# Designing a minibinder for a DUF4202 domain-containing protein

How can a small helical protein satisfy a surface that is both charged and oily? The site on this DUF4202 domain-containing protein combined arginines and lysines, which are costly to shield from water without a partner, with a patch of aromatic and aliphatic side chains.

The target sequence was: MTDRTQQVIDAIDAANRADPRRDEGQPEALLYGQRMSAELERLMPEADALLRIAARGQHVERWILPRADYPQGRAGYLTWRRDLAAHHATRVGGFMEEAGFGAGEIATVGRMLRKEGIKRDPQVQALEDVICFVFLKWYFAPFAEKHEADKIARIVEKTAHKMSAPARARVLEEFDLPEDLAAAFRA

The starting 68-residue minibinder was: GSSGMSLEELEEIYEEMEENPDDFSMNDFQDFFREAKELFEEGEDDEDLLRLLIRFFPFVLEWWRRRR

Predicted complex (target, then binder):
């Protein structure tokens, strides 16, 4: 990790310490960024600085644009999510500029945070993979453990066969899933 | 909390995800789950929300698979 990369990470964390929402007693956005960086390092230890910054900055200041400020319904939801992505890109871009990153590097991270080229850009796909593992490990698996899992297991089994073999193996390696869910990934 | 979505709105958003999956990303799915879980923990519409989440999870996995 270079000094300027760490400077951007520290600035993202400083901004996220202000998140009033709590997860495990921590500011929610701060914890999310830490989980993203941890999973990125485990999955892709050769990730470049721009992907590391994008991963940490995924949810920078997300609470500042609350859903309730937007109209109910699908159009309001879509506007809200687009405004969030633009905010993340703008804030992270500002931190990168202060740390001495060039305009091209800032634009690249902005495109990653807005998910431009999601079907074709390996960096955006890598970011999405990390988000998926963070979601499964820290959000969905704990939820599934607390609830009647046999209904969830039947649905998961139907779709797990369509995941790549490395992704299924990583899920089993990283998560303490109920046996019903774990069985679907072993096939 | 107090700024979450209703069950009716969550169902509408899920229908949009199914109809136009290319317009969404993993961040959108994470946000959807967060809102649904928050509403579920408030104790209203528990069974209907669980049924929605049971449909949602396989959809996300299939969406992710198709992007690879």
């Amino acid at each position: 990790m270079t000094d300027r990369t760490q400077q951007v990470i520290d600035a993202i964390d400083a901004a996220n310490r202000a998140d009033p929402r709590r997860d495990e007693g921590q500011p929610e956005a701060l914890l999310y960024g830490q989980r993203m960086s941890a999973e990125l390092e485990r999955l892709m230890p050769e990730a470049d600085a721009l992907l590391r910054i994008a991963a940490r900055g995924q949810h920078v200041e997300r609470w500042i644009l609350p859903r309730a400020d937007y109209p109910q319904g699908r159009a309001g939801y879509l506007t809200w999510r687009r405004d969030l992505a633009a905010h993340h890109a703008t804030r992270v871009g500002g931190f990168m500029e202060e740390a001495g990153f060039g305009a091209g590097e800032i634009a690249t991270v902005g495109r990653m945070l807005r998910k431009e080229g999601i079907k074709r850009d390996p960096q955006v796909q890598a970011l999405e993979d990390v988000i998926c593992f963070v979601f499964l490990k820290w959000y969905f698996a704990p939820f599934a453990e607390k609830h009647e899992a046999d209904k969830i297991a039947r649905i998961v089994e139907k779709t797990a066969h369509k995941m790549s073999a490395p992704a299924r193996a990583r899920v089993l390696e990283e998560f303490d899933l109920p046996e019903d869910l774990a069985a679907a990934f072993r096939a | 909390g107090s700024s979450g979505m209703s069950l009716e709105e969550l169902e509408e958003i899920y229908e949009e995800m199914e109809e136009n999956p290319d317009d969404f990303s993993m961040n959108d799915f994470q946000d959807f789950f967060r809102e649904a879980k928050e509403l579920f923990e408030e104790g209203e519409d528990d069974e209907d929300l669980l049924r929605l989440l049971i449909r949602f999870f396989p959809f996300v996995l299939e969406w992710w698979r198709r992007r690879r």

Every structure and every verdict on binding here came from computation, not from experiment. A script chose the edits, applying each step to the running best.

1. N27D and F57G made the modelled interaction much stronger, and both entered the running best. In helix 2, the binder's Asp27 kept the hydrogen bond to target Gln58, added others to His59 and Arg81, and formed a salt bridge with Arg81. In helix 3, Gly57 gave up most of the phenylalanine's packing against target Leu136, Phe140 and Val156. Either charge pairing or relief of crowding could have contributed.

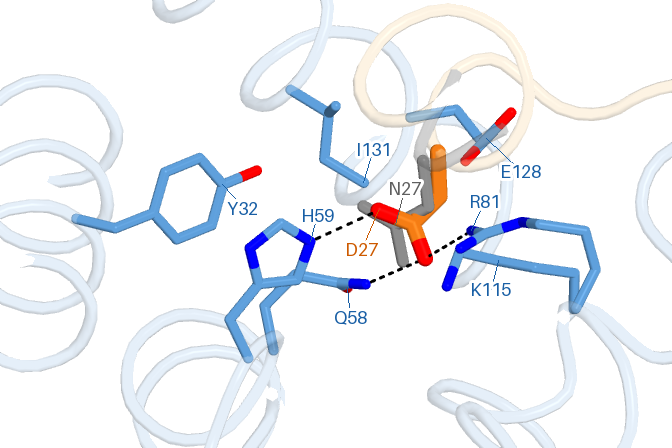
N27D near target Gln58, His59 and Arg81, with the old side chain gray, the new one orange and target residues blue. Throughout, dashed lines are the polar contacts of just the one model drawn; the text counts only contacts that most of the models share.

2. With E16D and R51E, the design was superior by the score and became the running best. Asp16 in helix 1 kept the glutamate's packing and salt bridge with target Arg74, while position 51 in helix 3 had no lasting target contact either way. The contacts did not explain the gain.

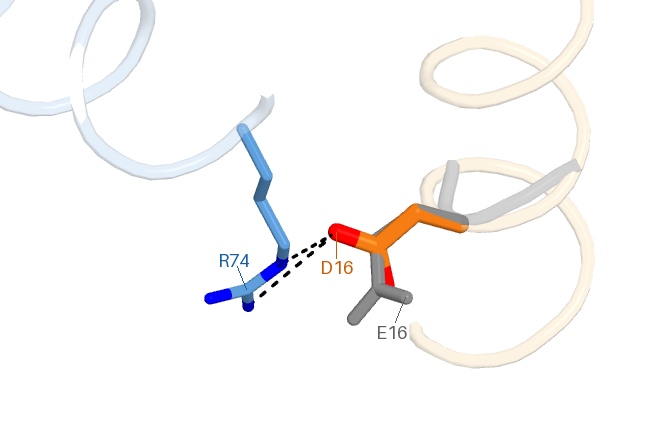
E16D beside target Arg74.

3. R34K and E35D left the score essentially level and were not kept. These helix 2 residues preserved their respective salt bridges to target Glu28 and Arg62. Lys34 traded contact with target Arg21 and Arg62 for Tyr139, and the shorter Asp35 no longer lay against target Arg67 and Trp80. Keeping the charge pairs may have been enough.

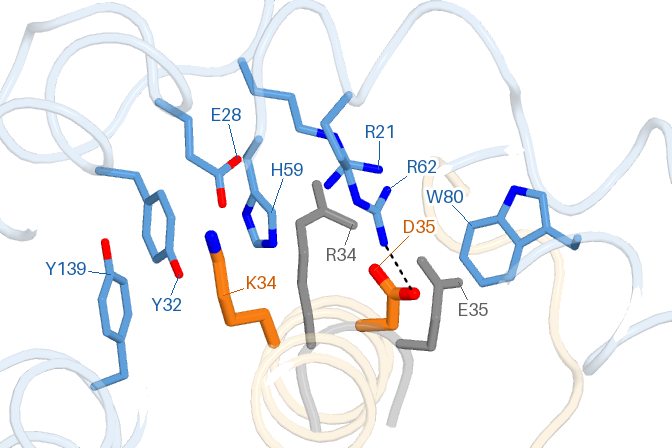
R34K and E35D among target Glu28, Arg62, Trp80 and Tyr139.

4. The calculation disfavored R34K paired with L50F. Lys34 still bridged to target Glu28 but lost the arginine's packing and stayed near the like charge of Arg21. In helix 3, Phe50 added target Lys151 to the leucine's contacts with Phe143 and His147. Since Lys34 had been tolerated in step 3, the bulkier ring was the likelier cause.

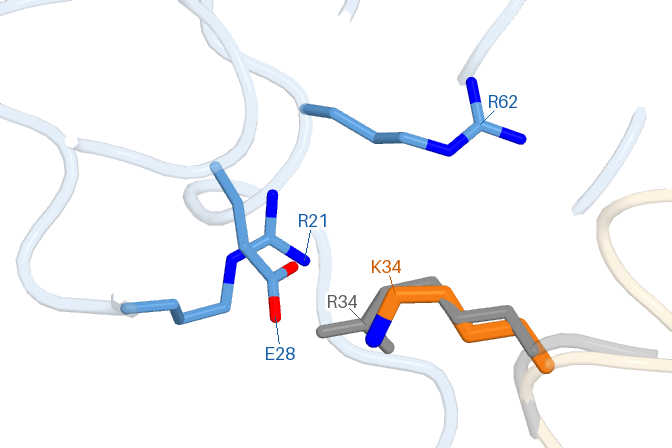
R34K with target Arg21, Glu28 and Arg62.

5. S2N and F40Y made no appreciable difference to the prediction, so the running best stood. Near the binder's N terminus, Asn2 lost a glancing contact with target Ala68. Tyr40 in helix 2 stayed against target Phe143 and also reached His147, with no evident net benefit.

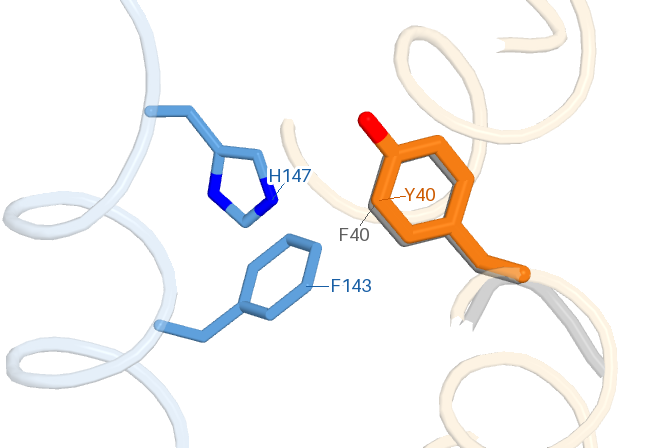
F40Y near target Phe143 and His147, with the old binder overlaid on the new pose.

6. D45Y and L53Y were predicted to destabilize the complex greatly. Loop residue 45 lost its charge and its faint contact with target Arg154. Tyr53 in helix 3 met target Phe143 as the leucine had, but the binder's Leu50 lost its hold on that ring, suggesting that the larger side chain crowded its neighbors.

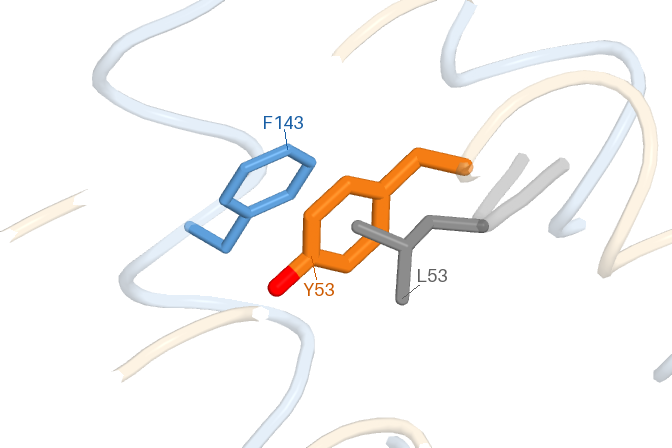
L53Y beside target Phe143.

7. F24L and F33L made the design far less likely to bind, by the model, which could not place it reliably. The binder's loop residue Phe24 had only grazed target Tyr77 and Leu78, whereas Phe33 in helix 2 had nestled among target Phe135, Phe140 and Phe143. Disrupting that aromatic cluster seemed the more probable cause.

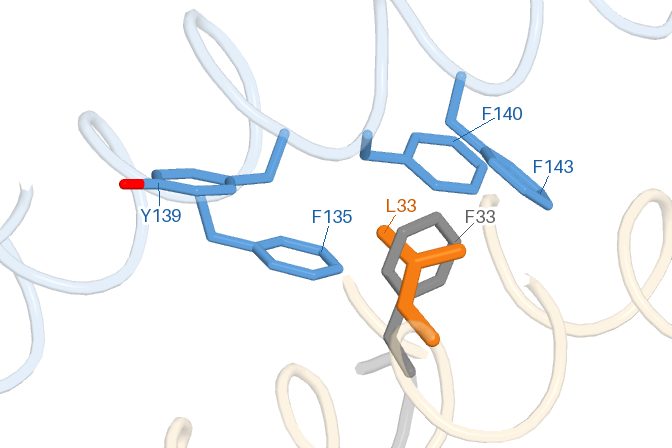
F33L with target Phe135, Tyr139, Phe140 and Phe143.

8. The modelled interaction became much weaker with G57Y and V60S, both in helix 3. Tyr57 rested on target Phe140, which glycine had hardly reached, while Ser60 lost most of the valine's contact with target Phe135. Added bulk at 57, a polar group at 60, or both may have spoiled the fit to this oily patch.

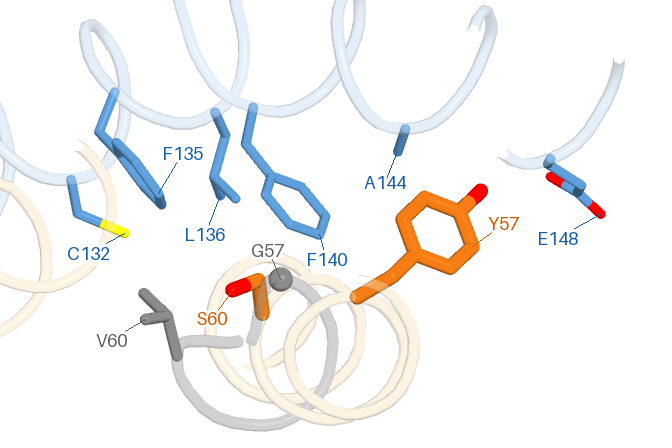
G57Y and V60S near target Phe135, Leu136 and Phe140.

9. R34Y and R67K scored about even with the running best and were set aside. Tyr34 gave up the salt bridge to target Glu28 and lay against His59, Arg62 and Tyr139. It also removed a positive charge from beside two target arginines, so the effects may have cancelled. In helix 3, the binder's Lys67 lost only marginal contacts with target Ile118 and Lys119.

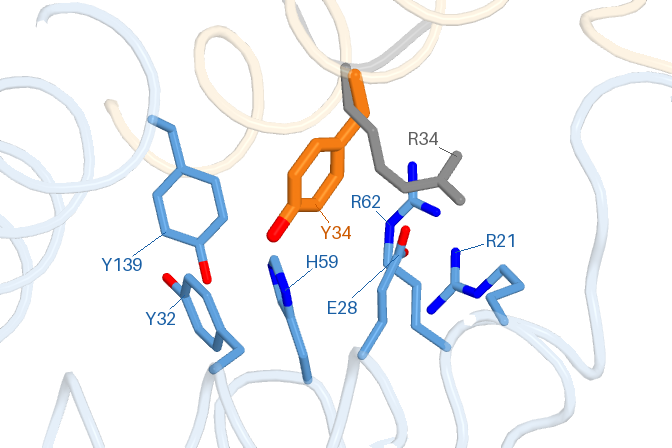
R34Y among target Glu28, His59, Arg62 and Tyr139.

10. F33V and D45G were strongly disfavored by the calculation, and no dependable binding geometry emerged. Valine was probably too short to replace the binder's Phe33 among target Phe135, Phe140 and Phe143. However, glycine could also have loosened the binder loop near target Arg154.

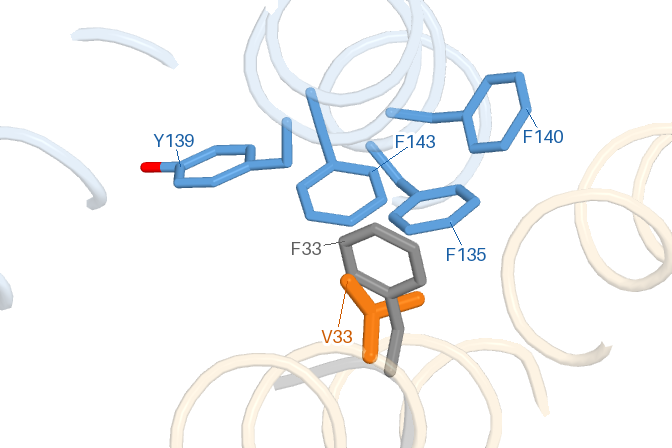
F33V near target Phe135, Phe140 and Phe143, with the variant superimposed on the earlier design's pose.

11. Q30H with F33L proved far inferior by the score. In helix 2, His30 lost the glutamine's hydrogen bond to target Tyr32 while gaining contact with His59 and Tyr139. Leu33 exchanged target Phe140 for Tyr139, and the binder shifted on the site. A large loss had again accompanied removal of Phe33, though always alongside another edit.

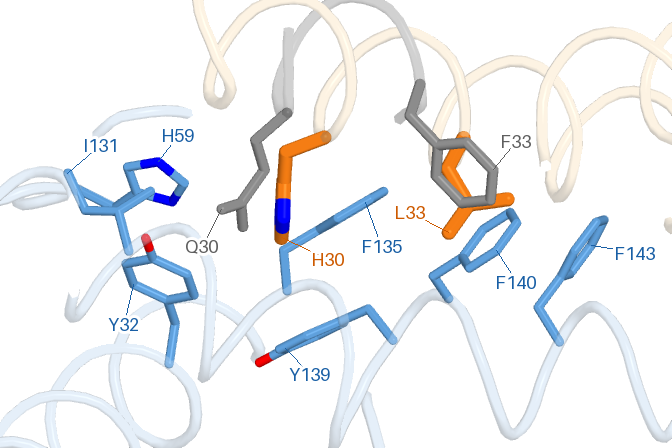
Q30H and F33L with target Tyr32, His59, Phe135, Tyr139 and Phe140.

12. D16E and G57F, both returns to starting residues, sharply weakened the modelled interaction. Glu16 retained the salt bridge to target Arg74. Phe57 pressed on target Leu136 and Phe140, while the binder's Asp27 lost its links to target Lys115 and Glu128. The ring may have gained local contact at the expense of how the whole binder sat.

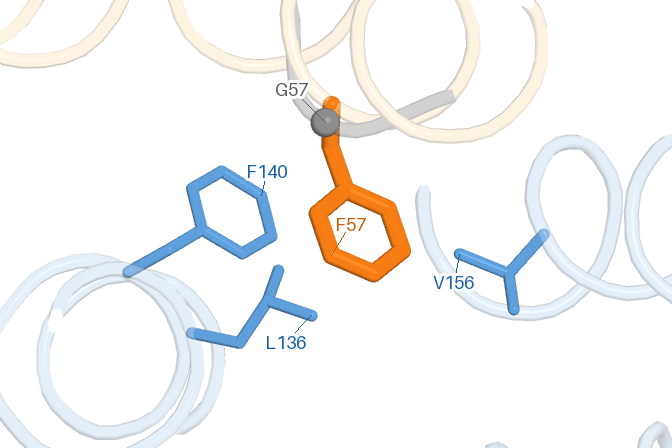
G57F near target Leu136, Phe140 and Val156, with the old binder overlaid on the new pose.

13. After G4S and R67L, the design was less likely to bind, by the model. Ser4 in the N-terminal loop settled against target Arg67 and Ala68, while the binder's Leu67 only brushed target Lys119 and Gln125. These local contacts offered no clear explanation, although the binder's Asp27 again parted from target Lys115 and Glu128.

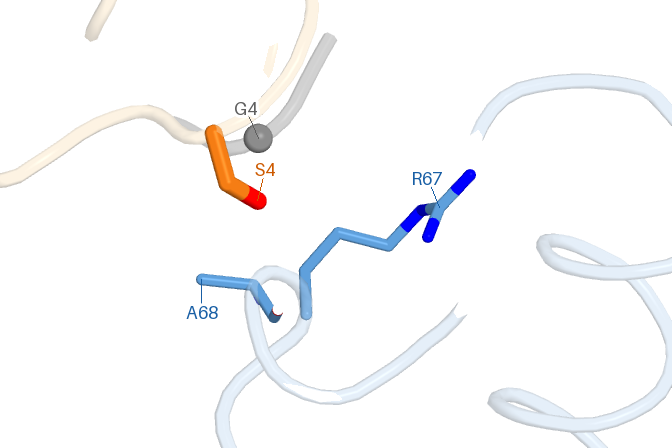
G4S beside target Arg67 and Ala68.

14. M5D and F32V were predicted to destabilize the complex severely. The binder's loop residue Met5 had lain against target Arg67 and Tyr77, but aspartate found no stable partner. Val32 in helix 2 made closer contact with target Tyr77 than phenylalanine had. Losing methionine's nonpolar reach may have hurt, as might a smaller residue at 32 supporting the binder's fold.

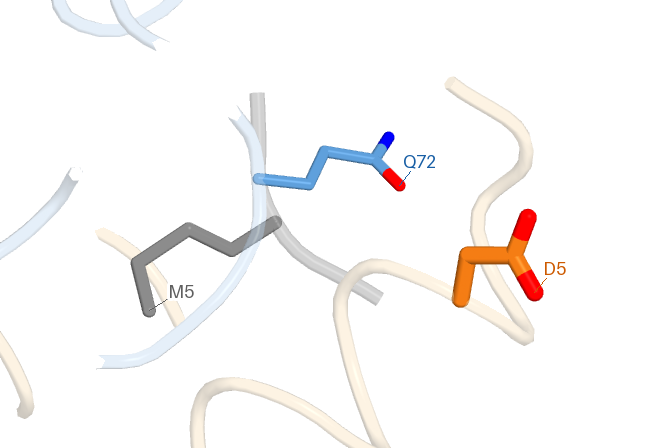
M5D near target Gln72, with the old binder overlaid on the new pose.

15. D16E and D27N left the modelled interaction roughly unchanged and were not adopted. Glu16 still paired with target Arg74, and Asn27 lacked the salt bridges but hydrogen-bonded to target Gln58, Lys115 and Arg81. The charge at 27 thus appeared dispensable, pointing to position 57 as the main influence in steps 1 and 12.

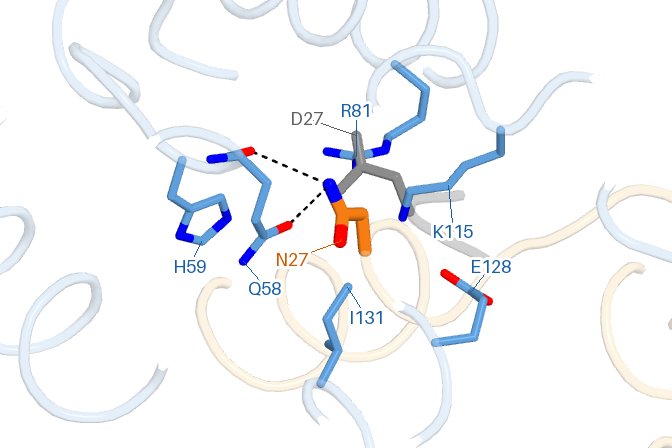
D27N among target Gln58, His59, Arg81 and Lys115.

16. The calculation heavily disfavored M26E with F32I, yielding no trustworthy pose. In helix 2, Met26 had fitted against target Glu128, Ile131, Cys132 and Phe135, while Phe32 had scarcely met target Tyr77. A carboxylate would plausibly be unwelcome in that largely nonpolar pocket beside another acid, though Ile32 could have contributed.

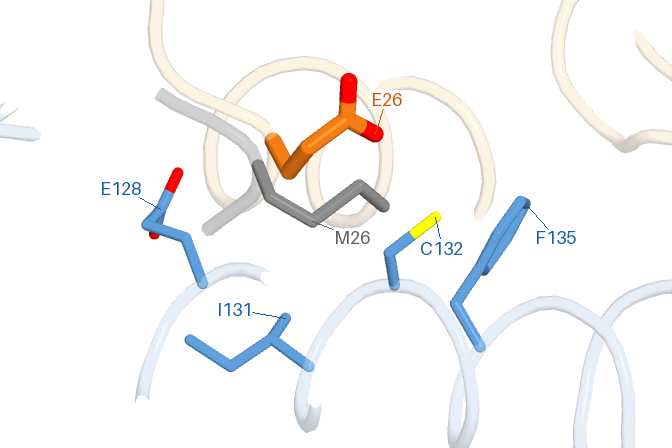
M26E near target Glu128, Ile131, Cys132 and Phe135, with the variant superimposed on the earlier design's pose.

The overall best came from step 2. It carried E16D, N27D, R51E and F57G, had a confidently predicted interface, and was far superior to the start by the score.

Its sequence was: GSSGMSLEELEEIYEDMEENPDDFSMDDFQDFFREAKELFEEGEDDEDLLELLIRFGPFVLEWWRRRR

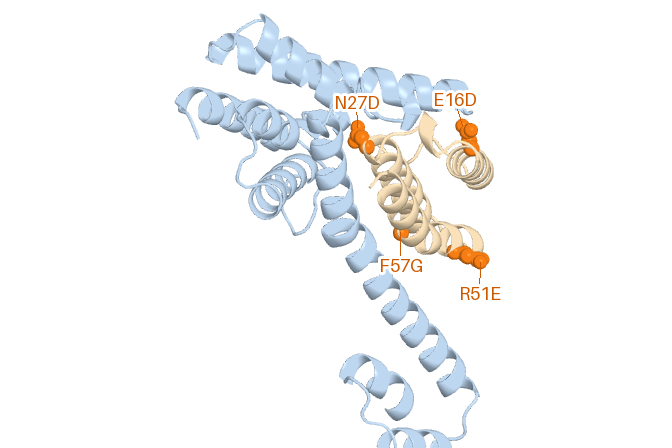
The final complex, with the target pale blue, the binder pale orange and side chains that differ from the start as orange spheres.

On this target's nonpolar patch, the predictions favored a binder with an aromatic Phe33 among the target's phenylalanines, a flexible, nonpolar Met26, and aliphatic side chains at 50, 53 and 60. They preferred glycine at 57, apparently to leave room. Because edits came in pairs, these assignments remained inferences.

On the charged side, the favored design set acids at binder positions 9, 16, 28, 31 and 35 against target arginines, with Met5 resting on target Tyr77. Binder position 27 accepted either aspartate or asparagine as a hydrogen-bonding partner, and 34 and 40 allowed some variety. The predictions argued against shrinking the binder's Phe33, placing acids at 5 or 26, or adding aromatic bulk at 50, 53 or 57, even where a larger side chain touched more of the target.